Scientist: The target is protein LST7 from Saccharomyces cerevisiae: MSSTVISLAHFCDKHGPRIISVTQSAEKGTLGEELLVPDYPTESYCESCLLQFPEESTRSMRCFIEDVPFITTQYSSIRYQLLNSIIKRAFSEETMIYDNMPFIFFDDLRGLNLVIGFKLYDENARGNERRYCFILTVDSRSHDDSMKMLSEHWNFIIGGFDKMIAYIKNIHKSEFLGKNKTVENNLETLNNNAFIGSYLRANKSKFGRNLVSLTDDKFLFVRIHKWNSFLLHTVMNENKLP

The starting antibody Fv, numbered sequentially along each chain, is: VH: QITLKESGPTLVKPTQTLTLTCTFSGFSLITSGVSVGWIRQPPGKALEWLASIYWDRSKYNNPSLKSRLTVTKDTSKNQVVLTMTNMDPVDTATYYCARLEDYTYFDSWGQGTLVTVSS VL: DIQMTQSPSSLSTSVGDRVTITCRASQGISSYLAWYQQKPGKAPKLLIYEASSLESGVASRFSGSGSGTDFTFTISSLQPEDVATYFCQQFYSYPRTFGQGTKLEIK

Computed backbone of the complex, before any changes:
């Protein structure tokens, strides 16, 4: 079992802090085949919480880096309570300002966690914003060992998260600007008619949106999976050097 | 490393059913579940994807071959089997099995097997 | 189906030269394109994935670029062992489709 994982979480309008995805190595004999085909109910996930792969029936993703398998899932029965506790603390931290500034926390229960929060605009969300974070979790028996690993990889991990966040923000901005131009054009066309007042008072969609919808990139979670797997693999290999 | 090897008949008569077996091996097979695609290449021509079967048993067939293709997986034997019905001389090709990552490209290929369809 | 069109269909050049092969998709495929090398009588070998990422163990003289519909494969300095046919393949959607190939020869 890998002691280091990367999570993506958000603050759901309906559910509060929620894991969207967790990426971890599947060491031999540690995770078993059930993690490759996870059995969990998708009916209880709202649209904004959902991990969405390009093929609708797929509920996990796997890749190999130097013969080490890395798996991304939304649910991990092995670590569910731990990860749920971690994200609840991450979103309650007073110092998280969702501006890509990292922070860390450590305790005996949750281990060492490096968190970077960010926001995306969503007209369907409360306050028109969705809050997200990436979390590196080091679950080690020794505080000193965890801090040493984190300090040795600090710039690499922060740079890696910043790069993925920048990518997400950039494609989200492109999708947002495209939609706003269309709405502005439609309003301009309608401004010369008596319909505008009644049309503007019509109810808008209230559905929360997942990251695929916010970016119009059906492969977004494939990219996140591969990037997080690369980050984990690099950190794990450097720790194994004699 | 996973290695793949195709096996089956090299000569098939028109209208017969072709059955090809992809056998894979590697010391990491305990993680189970390899995703495999079948691709063919007629002599001197481009590669044509036939079918894929994923580690979770989901399947995708090339619609241009209609319902001629069946792909099955036998994890106890480390094998994936392609069945193609109603063979025709135009189906003469080298047939490859290849490993794929989810939703991606073919990162490890078998050596291929030439299947000739003639009377 | 997404059609993949390669050019040129064949190319003859000298050792040390820069080689450029292009691949065009009939619709946008983001960066979900791979490049393969196939030597005579051998299976294809993956060189480049996701348009620009070099596969492990592949020489650094190989590179790829592009997104959307237009993609480029480059050999910075041609070596004798690079004589092969090169194919692109999209993995954006099913059915997976390949380019017709570019046969590379040395003068």
């Amino acid at each position: 079992m890998s002691s280091t994982v990367i999570s993506l979480a958000h603050f759901c309008d309906k559910h509060g802090p929620r894991i969207i995805s967790v990426t971890q190595s599947a060491e031999k004999g540690t995770l078993g085949e059930e993690l490759l085909v996870p059995d969990y109910p998708t009916e209880s996930y709202c649209e904004s919480c959902l991990l969405q792969f390009p093929e609708e029936s797929t509920r996990s993703m796997r890749c190999f880096i130097e013969d080490v398998p890395f798996i991304t899932t939304q649910y991990s029965s092995i670590r569910y309570q731990l990860l749920n506790s971690i994200i609840k603390r991450a979103f309650s931290e007073e110092t998280m300002i969702y501006d890509n500034m990292p922070f860390i926390f450590f305790d005996d229960l949750r281990g060492l966690n490096l968190v970077i929060g960010f926001k995306l605009y969503d007209e369907n969300a409360r306050g028109n914003e969705r809050r997200y974070c990436f979390i590196l979790t080091v679950d080690s028996r020794s505080h000193d060992d965890s801090m040493k690993m984190l300090s040795e990889h600090w710039n690499f991990i922060i740079g890696g998260f910043d790069k993925m966040i920048a990518y997400i923000k950039n494609i989200h901005k492109s999708e947002f600007l495209g939609k706003n131009k269309t709405v502005e054009n439609n309003l301009e066309t309608l401004n010369n008619n008596a319909f505008i007042g009644s049309y503007l008072r019509a109810n808008k969609s209230k559905f929360g949106r997942n990251l695929v919808s916010l970016t119009d990139d059906k492969f977004l979670f494939v990219r996140i999976h591969k990037w997080n797997s690369f980050l984990l693999h690099t950190v794990m290999n450097e720790n194994k050097l004699p | 490393q996973i290695t793949l090897k195709e096996s089956g008949p090299t000569l098939v008569k028109p209208t017969q059913t072709l059955t090809l077996t992809c056998t894979f091996s590697g010391f990491s097979l305990i993680t189970s579940g390899v995703s495999v695609g079948w691709i063919r290449q007629p002599p001197g021509k481009a590669l044509e994807w036939l079918a894929s079967i994923y580690w979770d048993r989901s399947k995708y067939n090339n619609p241009s071959l209609k319902s001629r293709l069946t792909v099955t997986k036998d994890t106890s034997k480390n094998q994936v089997v392609l069945t193609m019905t109603n063979m025709d001389p135009v189906d003469t090709a080298t047939y490859y099995c290849a490993r794929l990552e989810d939703y991606t490209y073919f990162d490890s290929w078998g050596q291929g097997t030439l299947v000739t369809v003639s009377s | 189906d997404i059609q993949m069109t390669q050019s040129p269909s064949s190319l003859s050049t000298s050792v040390g030269d820069r080689v450029t092969i292009t691949c065009r998709a009939s619709q946008g495929i983001s960066s979900y394109l791979a490049w393969y090398q196939q030597k005579p009588g051998k299976a294809p070998k993956l060189l480049i994935y996701e348009a620009s990422s070099l596969e492990s163990g592949v020489a650094s003289r190989f590179s790829g670029s592009g997104s959307g519909t237009d993609f480029t494969f480059t050999i910075s300095s041609l070596q004798p062992e690079d004589v092969a046919t090169y194919f692109c393949q999209q993995f954006y959607s099913y059915p997976r489709t390949f380019g017709q190939g570019t046969k590379l020869e040395i003068k």

Every structure and outcome here is a computed prediction, and no binding has been measured.

With H: and L: marking the antibody's heavy and light chains, and target residues unprefixed, the first step is H:I30S + H:G37S + H:E101Q + L:E55Q. What happens?

Colleague: The predicted effect is strongly positive, and this becomes the running best. The starting antibody cannot be placed reliably on LST7, but this one can. In CDR-H1, H:Ser30 makes a backbone hydrogen bond to Arg62 and rests against Phe64. H:Gln101 in CDR-H3 only grazes Lys226, while H:Ser37 and L:Gln55 make no lasting contact. This step alone cannot assign credit among the four.

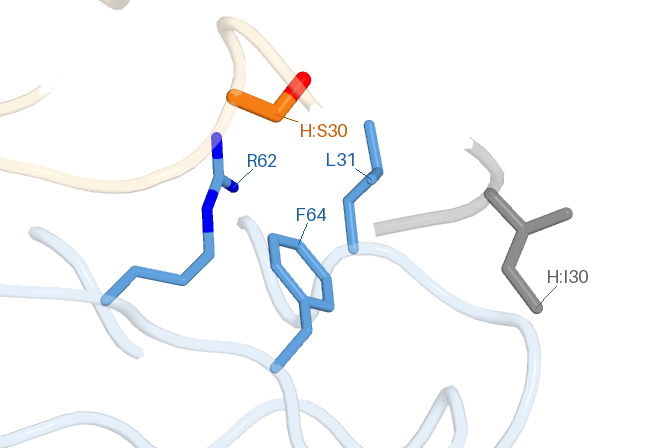
H:I30S near Leu31, Arg62 and Phe64, with the old binder overlaid on the new pose, the old side chain gray, the new one orange and target residues blue. In every panel, a dashed line is a polar contact in that particular model; the text goes by what most predictions agree on, which may be fewer bonds.

Scientist: What about H:S32Y + H:Q101V + H:T104F?

Colleague: It is far inferior by the score, and the pose becomes uncertain. H:Ser32 in CDR-H1 ordinarily fits against Met61 and Arg62, hydrogen-bonding to the Arg62 backbone, while H:Thr104 in CDR-H3 meets Phe219. Aromatic rings may be too bulky for these places, though no single mutation can be blamed.

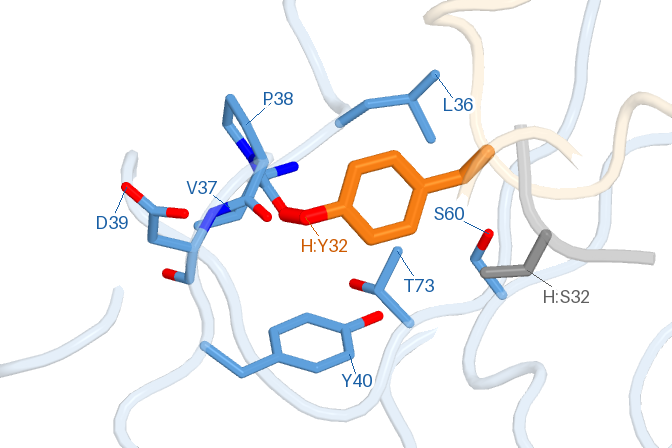
H:S32Y, with the old binder overlaid on the new pose, beside target residues including Leu36, Asp39, Tyr40 and Ser60.

Scientist: How does L:S93H + L:Y94R fare in CDR-L3?

Colleague: The predicted effect is negative. L:Arg94 keeps the tyrosine's packing against Glu55 and adds a salt bridge, while L:His93 exchanges a faint contact with Glu55 for one with Lys218. Two hydrogen bonds appear elsewhere, but H:Trp55 leaves Leu36 and H:Tyr103 leaves Phe219. The lost hydrophobic packing may outweigh the polar gains.

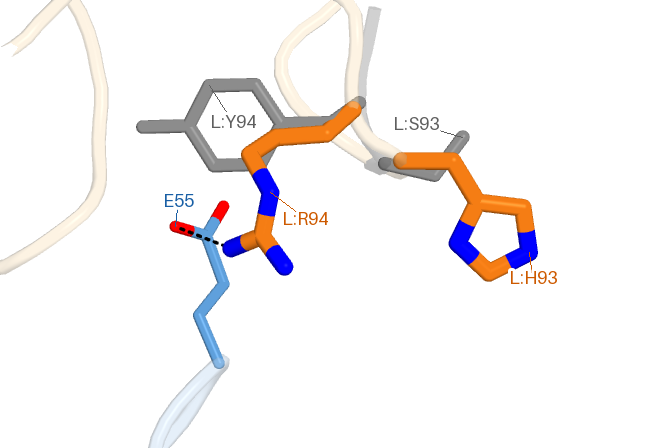
L:S93H + L:Y94R, shown with target Glu55.

Scientist: And H:S30T + H:Q101E + L:Q55E?

Colleague: The predicted effect is neutral, so the running best stays. H:Thr30 keeps the serine's contacts and also reaches Leu31. The other mutations restore the starting glutamates, with H:Glu101 still just brushing Lys226 and L:Glu55 unengaged. That suggests the first step's gain owes more to heavy position 30 or 37 than to either glutamine.

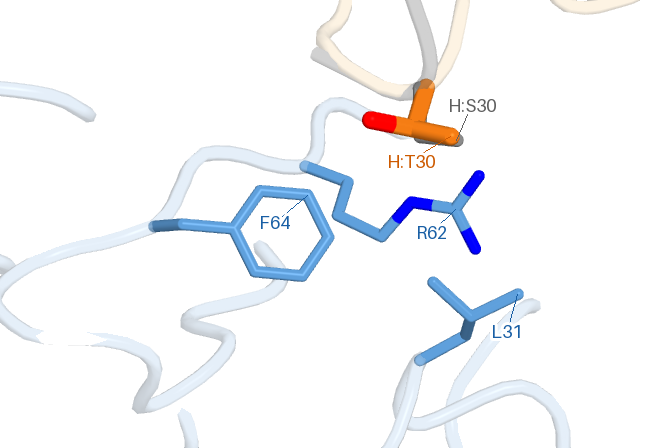
H:S30T beside target Leu31, Arg62 and Phe64.

Scientist: What does H:R57N do in CDR-H2?

Colleague: It is level with the running best by the score and is not kept. Neither arginine nor asparagine holds a target contact, which probably explains why removing the charge matters little.

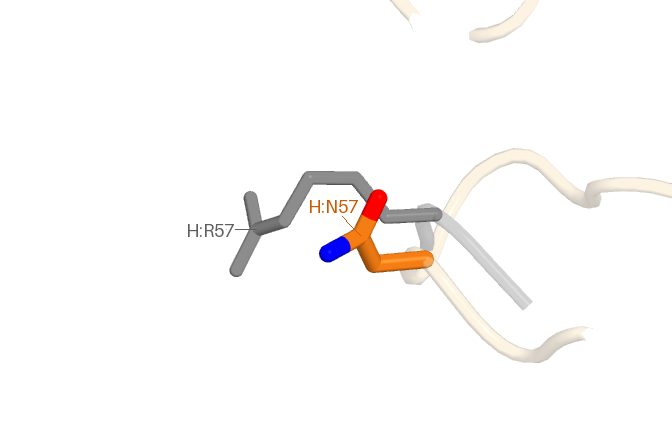
H:R57N, with no target residue near enough to draw.

Scientist: What comes of H:D56E + H:S58R + L:S30N?

Colleague: This design is far superior by the score and becomes the running best. In CDR-H2, H:Asp56 sits near the like-charged Glu56, whereas its longer replacement lightly touches Thr58, possibly easing repulsion. Two idle serines also give way to interacting residues. H:Arg58 packs against Ser57 and hydrogen-bonds to it, and L:Asn30 in CDR-L1 makes hydrogen bonds with Asp216, including its backbone. H:Tyr103 loses its Phe219 packing, so that loss is evidently tolerable here. Any of the three mutations could drive the gain.

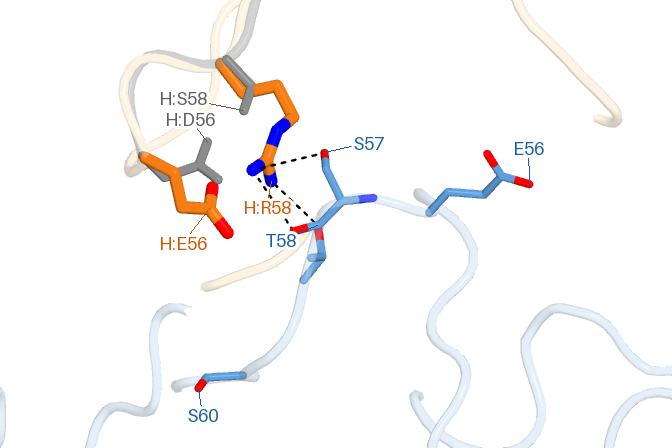
H:D56E + H:S58R among target Glu56, Ser57, Thr58 and Ser60.

Scientist: How about H:R58K + H:K59T in the same loop?

Colleague: By the score, little changes, and neither is carried forward. H:Lys58 only skims Ser57, without the arginine's hydrogen bond, and L:Tyr94 loses its packing against Glu55. Heavy position 59 has no stable partner either way. The contacts don't explain why those losses cost so little.

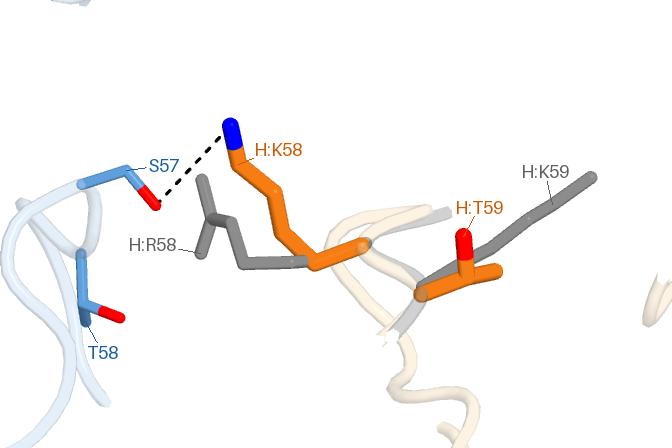
H:R58K + H:K59T near target Ser57 and Thr58.

Scientist: What is the effect of H:S35A + H:Y60R + L:Y94W?

Colleague: It is predicted to be neutral, leaving the running best in place. Both tyrosines originally lie against Glu55. Now H:Arg60 in CDR-H2 forms a salt bridge with it, while L:Trp94 hardly reaches it. Heavy position 35 stays out of contact. Glu55 also gains contacts with H:Tyr54 and H:Arg58, but H:Glu56 approaches the negative Asp39 and H:Trp55 leaves Leu36. Gains and losses may cancel.

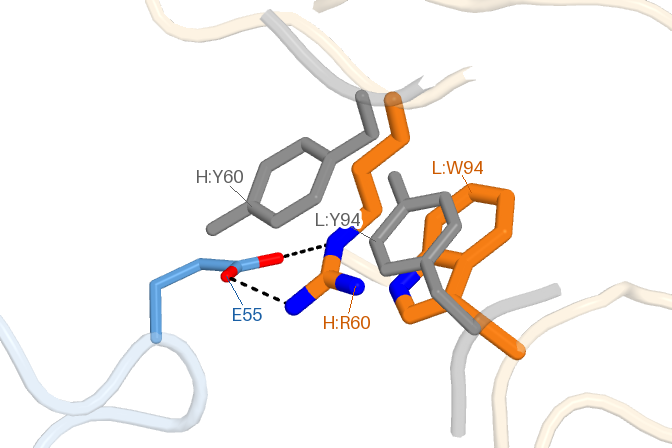
H:Y60R + L:Y94W around target Glu55.

Scientist: And H:Y60R alone?

Colleague: It ties with the running best by the score and is set aside. Arginine again replaces ring packing with a salt bridge to Glu55, and H:Arg58 forms one too. H:Tyr103 reaches Met61 and L:Tyr32 bonds to Asp217, while L:Tyr94 loses its Glu55 packing. Pairing charges means stripping water from them, which may be why the bridges bring no net benefit.

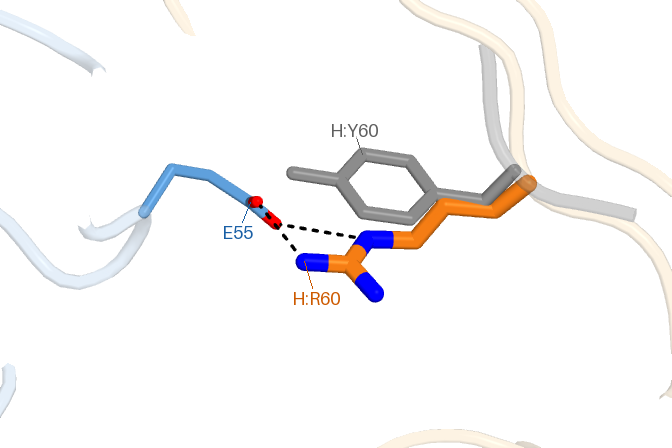
H:Y60R beside target Glu55.

Scientist: What does H:S30R + H:S35A give in CDR-H1?

Colleague: A neutral predicted effect, so the running best holds. H:Arg30 keeps the backbone bond to Arg62 and the packing against Phe64, contacts that serine and threonine also supply. H:Ala35, like the serine, has no steady partner. Elsewhere, the hydrogen bond from H:Arg58 to Ser57 disappears, as does the packing of H:Tyr60 against Glu55.

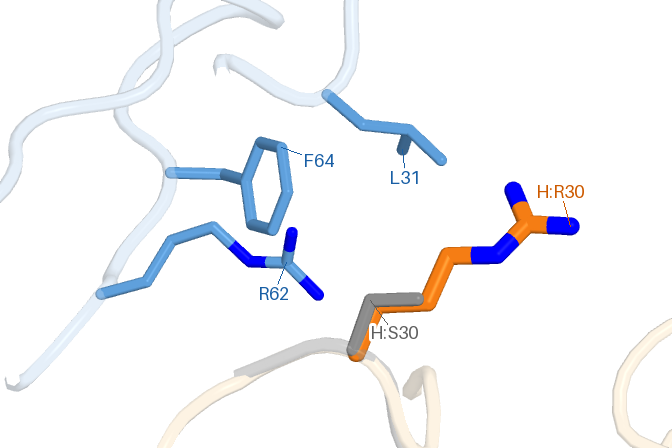
H:S30R with target Leu31, Arg62 and Phe64.

Scientist: How does H:S30R + H:Y60R + H:T104Q compare?

Colleague: The predicted effect is positive, and all three enter the running best. H:Arg30 keeps the serine's contacts and this time adds a salt bridge to Asp67. H:Arg60 bridges to Glu55, and H:Gln104 meets Phe219 as threonine does. H:Tyr103 regains Phe219, H:Arg58 settles against Glu55 and L:Tyr32 bonds to Asp217, although H:Ser32 and L:Tyr94 lose packing against Arg62 and Glu55, respectively. Neither new arginine brings a gain in the earlier steps, so the benefit may come from the glutamine or the combination.

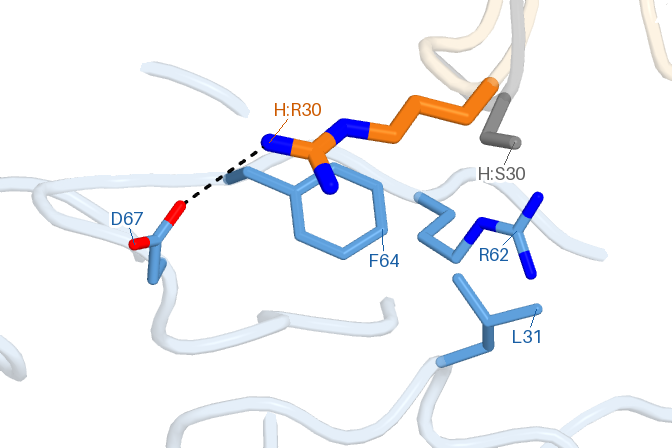
H:S30R with target Leu31, Arg62, Phe64 and Asp67.

Scientist: What about H:R58K + H:S108Y?

Colleague: The design is essentially unchanged by the score and is not adopted. In the running best, H:Arg58 now bridges to Asp39, lies against Glu55 and hydrogen-bonds to Thr58, and lysine reproduces all of that. H:Tyr108 in CDR-H3 finds no lasting contact, just like the serine, while H:Tyr103 loses its packing against Glu55.

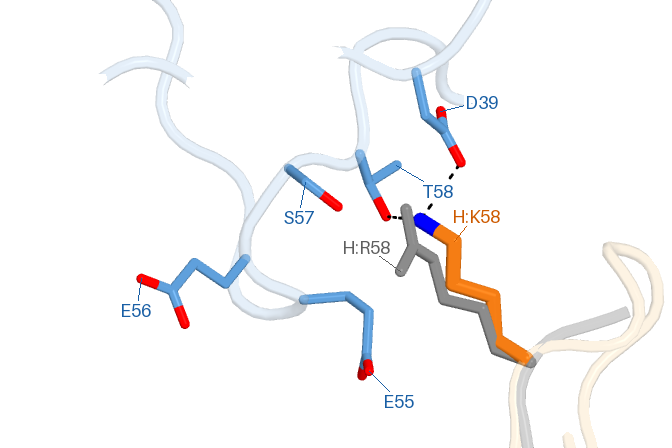
H:R58K among target Asp39, Glu55, Glu56, Ser57 and Thr58.

Scientist: And L:E50W + L:Y92K?

Colleague: The predicted effect is strongly negative, with no dependable pose. The mutations remove L:Glu50 in CDR-L2, which forms a salt bridge with Arg223, and L:Tyr92 in CDR-L3, which packs against Lys218 and bonds to it through the backbone. Tryptophan cannot replace the charge, and a lysine beside Lys218 could be repelled. Either might be responsible.

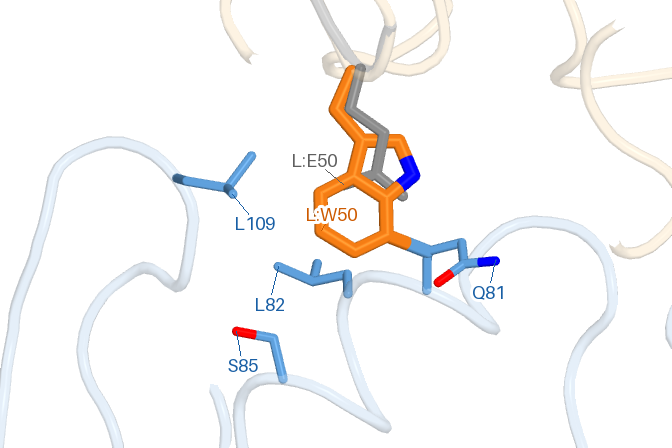
L:E50W, with the old binder overlaid on the new pose, near target Gln81, Leu82, Ser85 and Leu109.

Scientist: What does H:R58K do by itself?

Colleague: It is slightly superior by the score and becomes the running best. Lysine gives up the arginine's contacts with Asp39, Glu55 and Thr58 for packing and a hydrogen bond at Ser57. That trade does not obviously explain the gain. Both residues change partners between designs, and the earlier steps containing lysine are neutral, so any preference looks small.

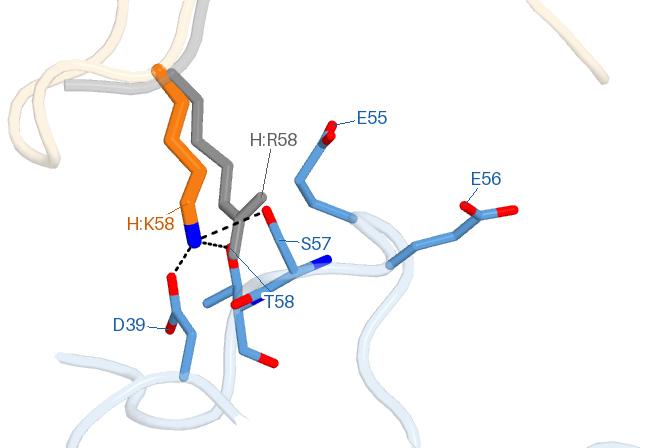
H:R58K beside target Asp39, Glu55, Glu56, Ser57 and Thr58.

Scientist: How does H:R60Y + H:Q104T + L:Q55E turn out?

Colleague: These three reversions have a slightly negative predicted effect. H:Tyr60 replaces the Glu55 salt bridge with a hydrogen bond and packing, H:Thr104 still meets Phe219, and light position 55 remains unengaged. H:Ser32 and H:Tyr103 gain packing against Arg62 and Met61, respectively, while L:Tyr92 loses it at Lys218. The missing bridge may contribute, but H:Y60R alone is neutral, so the cause remains open.

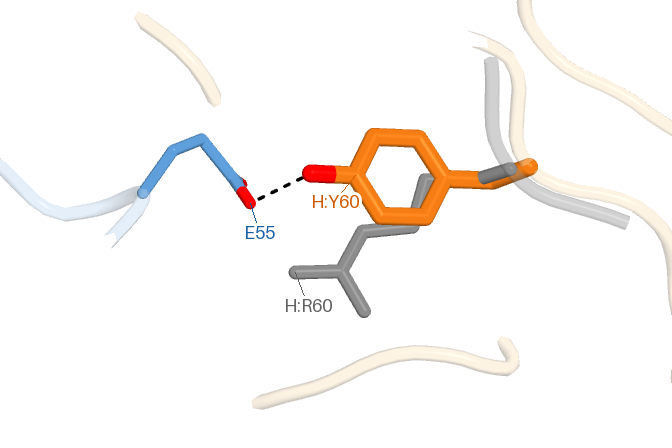
H:R60Y next to target Glu55.

Scientist: What happens with L:E50W alone?

Colleague: By the score it is far inferior, and the antibody again has no reliable placement. This mutation is therefore enough to do the damage, probably by removing the Arg223 salt bridge, adding too much bulk, or both. The effect of L:Y92K alone remains unknown.

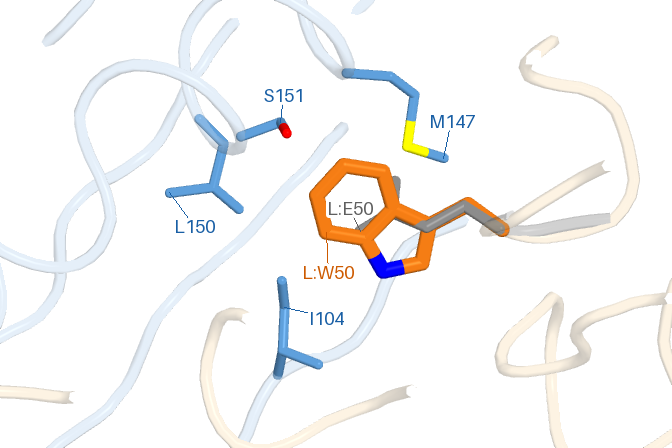
L:E50W, with the old binder overlaid on the new pose, near target Ile104, Met147, Leu150 and Ser151.

Scientist: Which design is best overall?

Colleague: The one from the step with H:R58K alone, which has a confident predicted interface and is far superior to the start by the score. Relative to the start, it carries H:I30R + H:G37S + H:D56E + H:S58K + H:Y60R + H:E101Q + H:T104Q + L:S30N + L:E55Q.

Its sequence is: VH: QITLKESGPTLVKPTQTLTLTCTFSGFSLRTSGVSVSWIRQPPGKALEWLASIYWERKKRNNPSLKSRLTVTKDTSKNQVVLTMTNMDPVDTATYYCARLQDYQYFDSWGQGTLVTVSS VL: DIQMTQSPSSLSTSVGDRVTITCRASQGINSYLAWYQQKPGKAPKLLIYEASSLQSGVASRFSGSGSGTDFTFTISSLQPEDVATYFCQQFYSYPRTFGQGTKLEIK

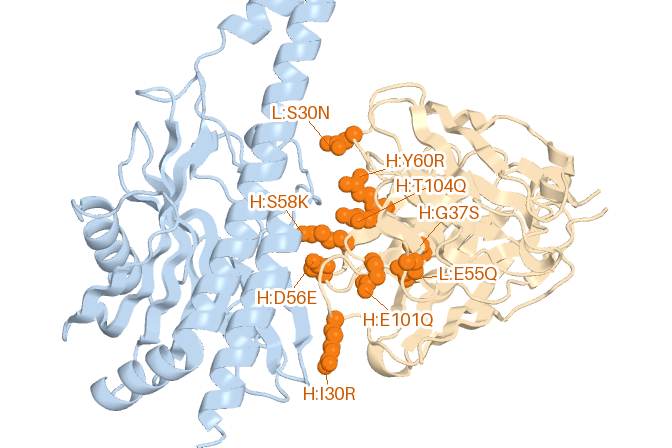
The whole final complex, with the target pale blue, the binder pale orange and side chains that differ from the start as orange spheres.

Scientist: So what does this target want from a binder?

Colleague: The predictions most clearly favor keeping L:Glu50 opposite Arg223. In that helical region, H:Asp102 also pairs with Lys226. Nearby, the aromatic rings of H:Tyr103, L:Tyr32, L:Phe91 and L:Tyr92 cover Lys218, Phe219 and Val222, joined by glutamine or threonine at heavy position 104. L:Asn30 supplies hydrogen bonds to Asp216.

Along the strand from Met61 to Phe64, they favor backbone hydrogen bonding from CDR-H1, with a small H:Ser32 and with H:Trp55 packed against Leu36 and Arg62. Heavy position 30 accepts serine, threonine or arginine, and arginine can reach Asp67. At the acidic loop around Glu55, the favored combination is lysine or arginine at heavy position 58, H:Arg60, and glutamate in place of aspartate at heavy position 56, though most of that support comes from grouped mutations.

The predictions argue against tryptophan at light position 50 and, as combinations, against H:S32Y + H:Q101V + H:T104F and L:S93H + L:Y94R. An extra salt bridge to Glu55 is not enough by itself to improve predicted binding, so it should be weighed against the packing it displaces.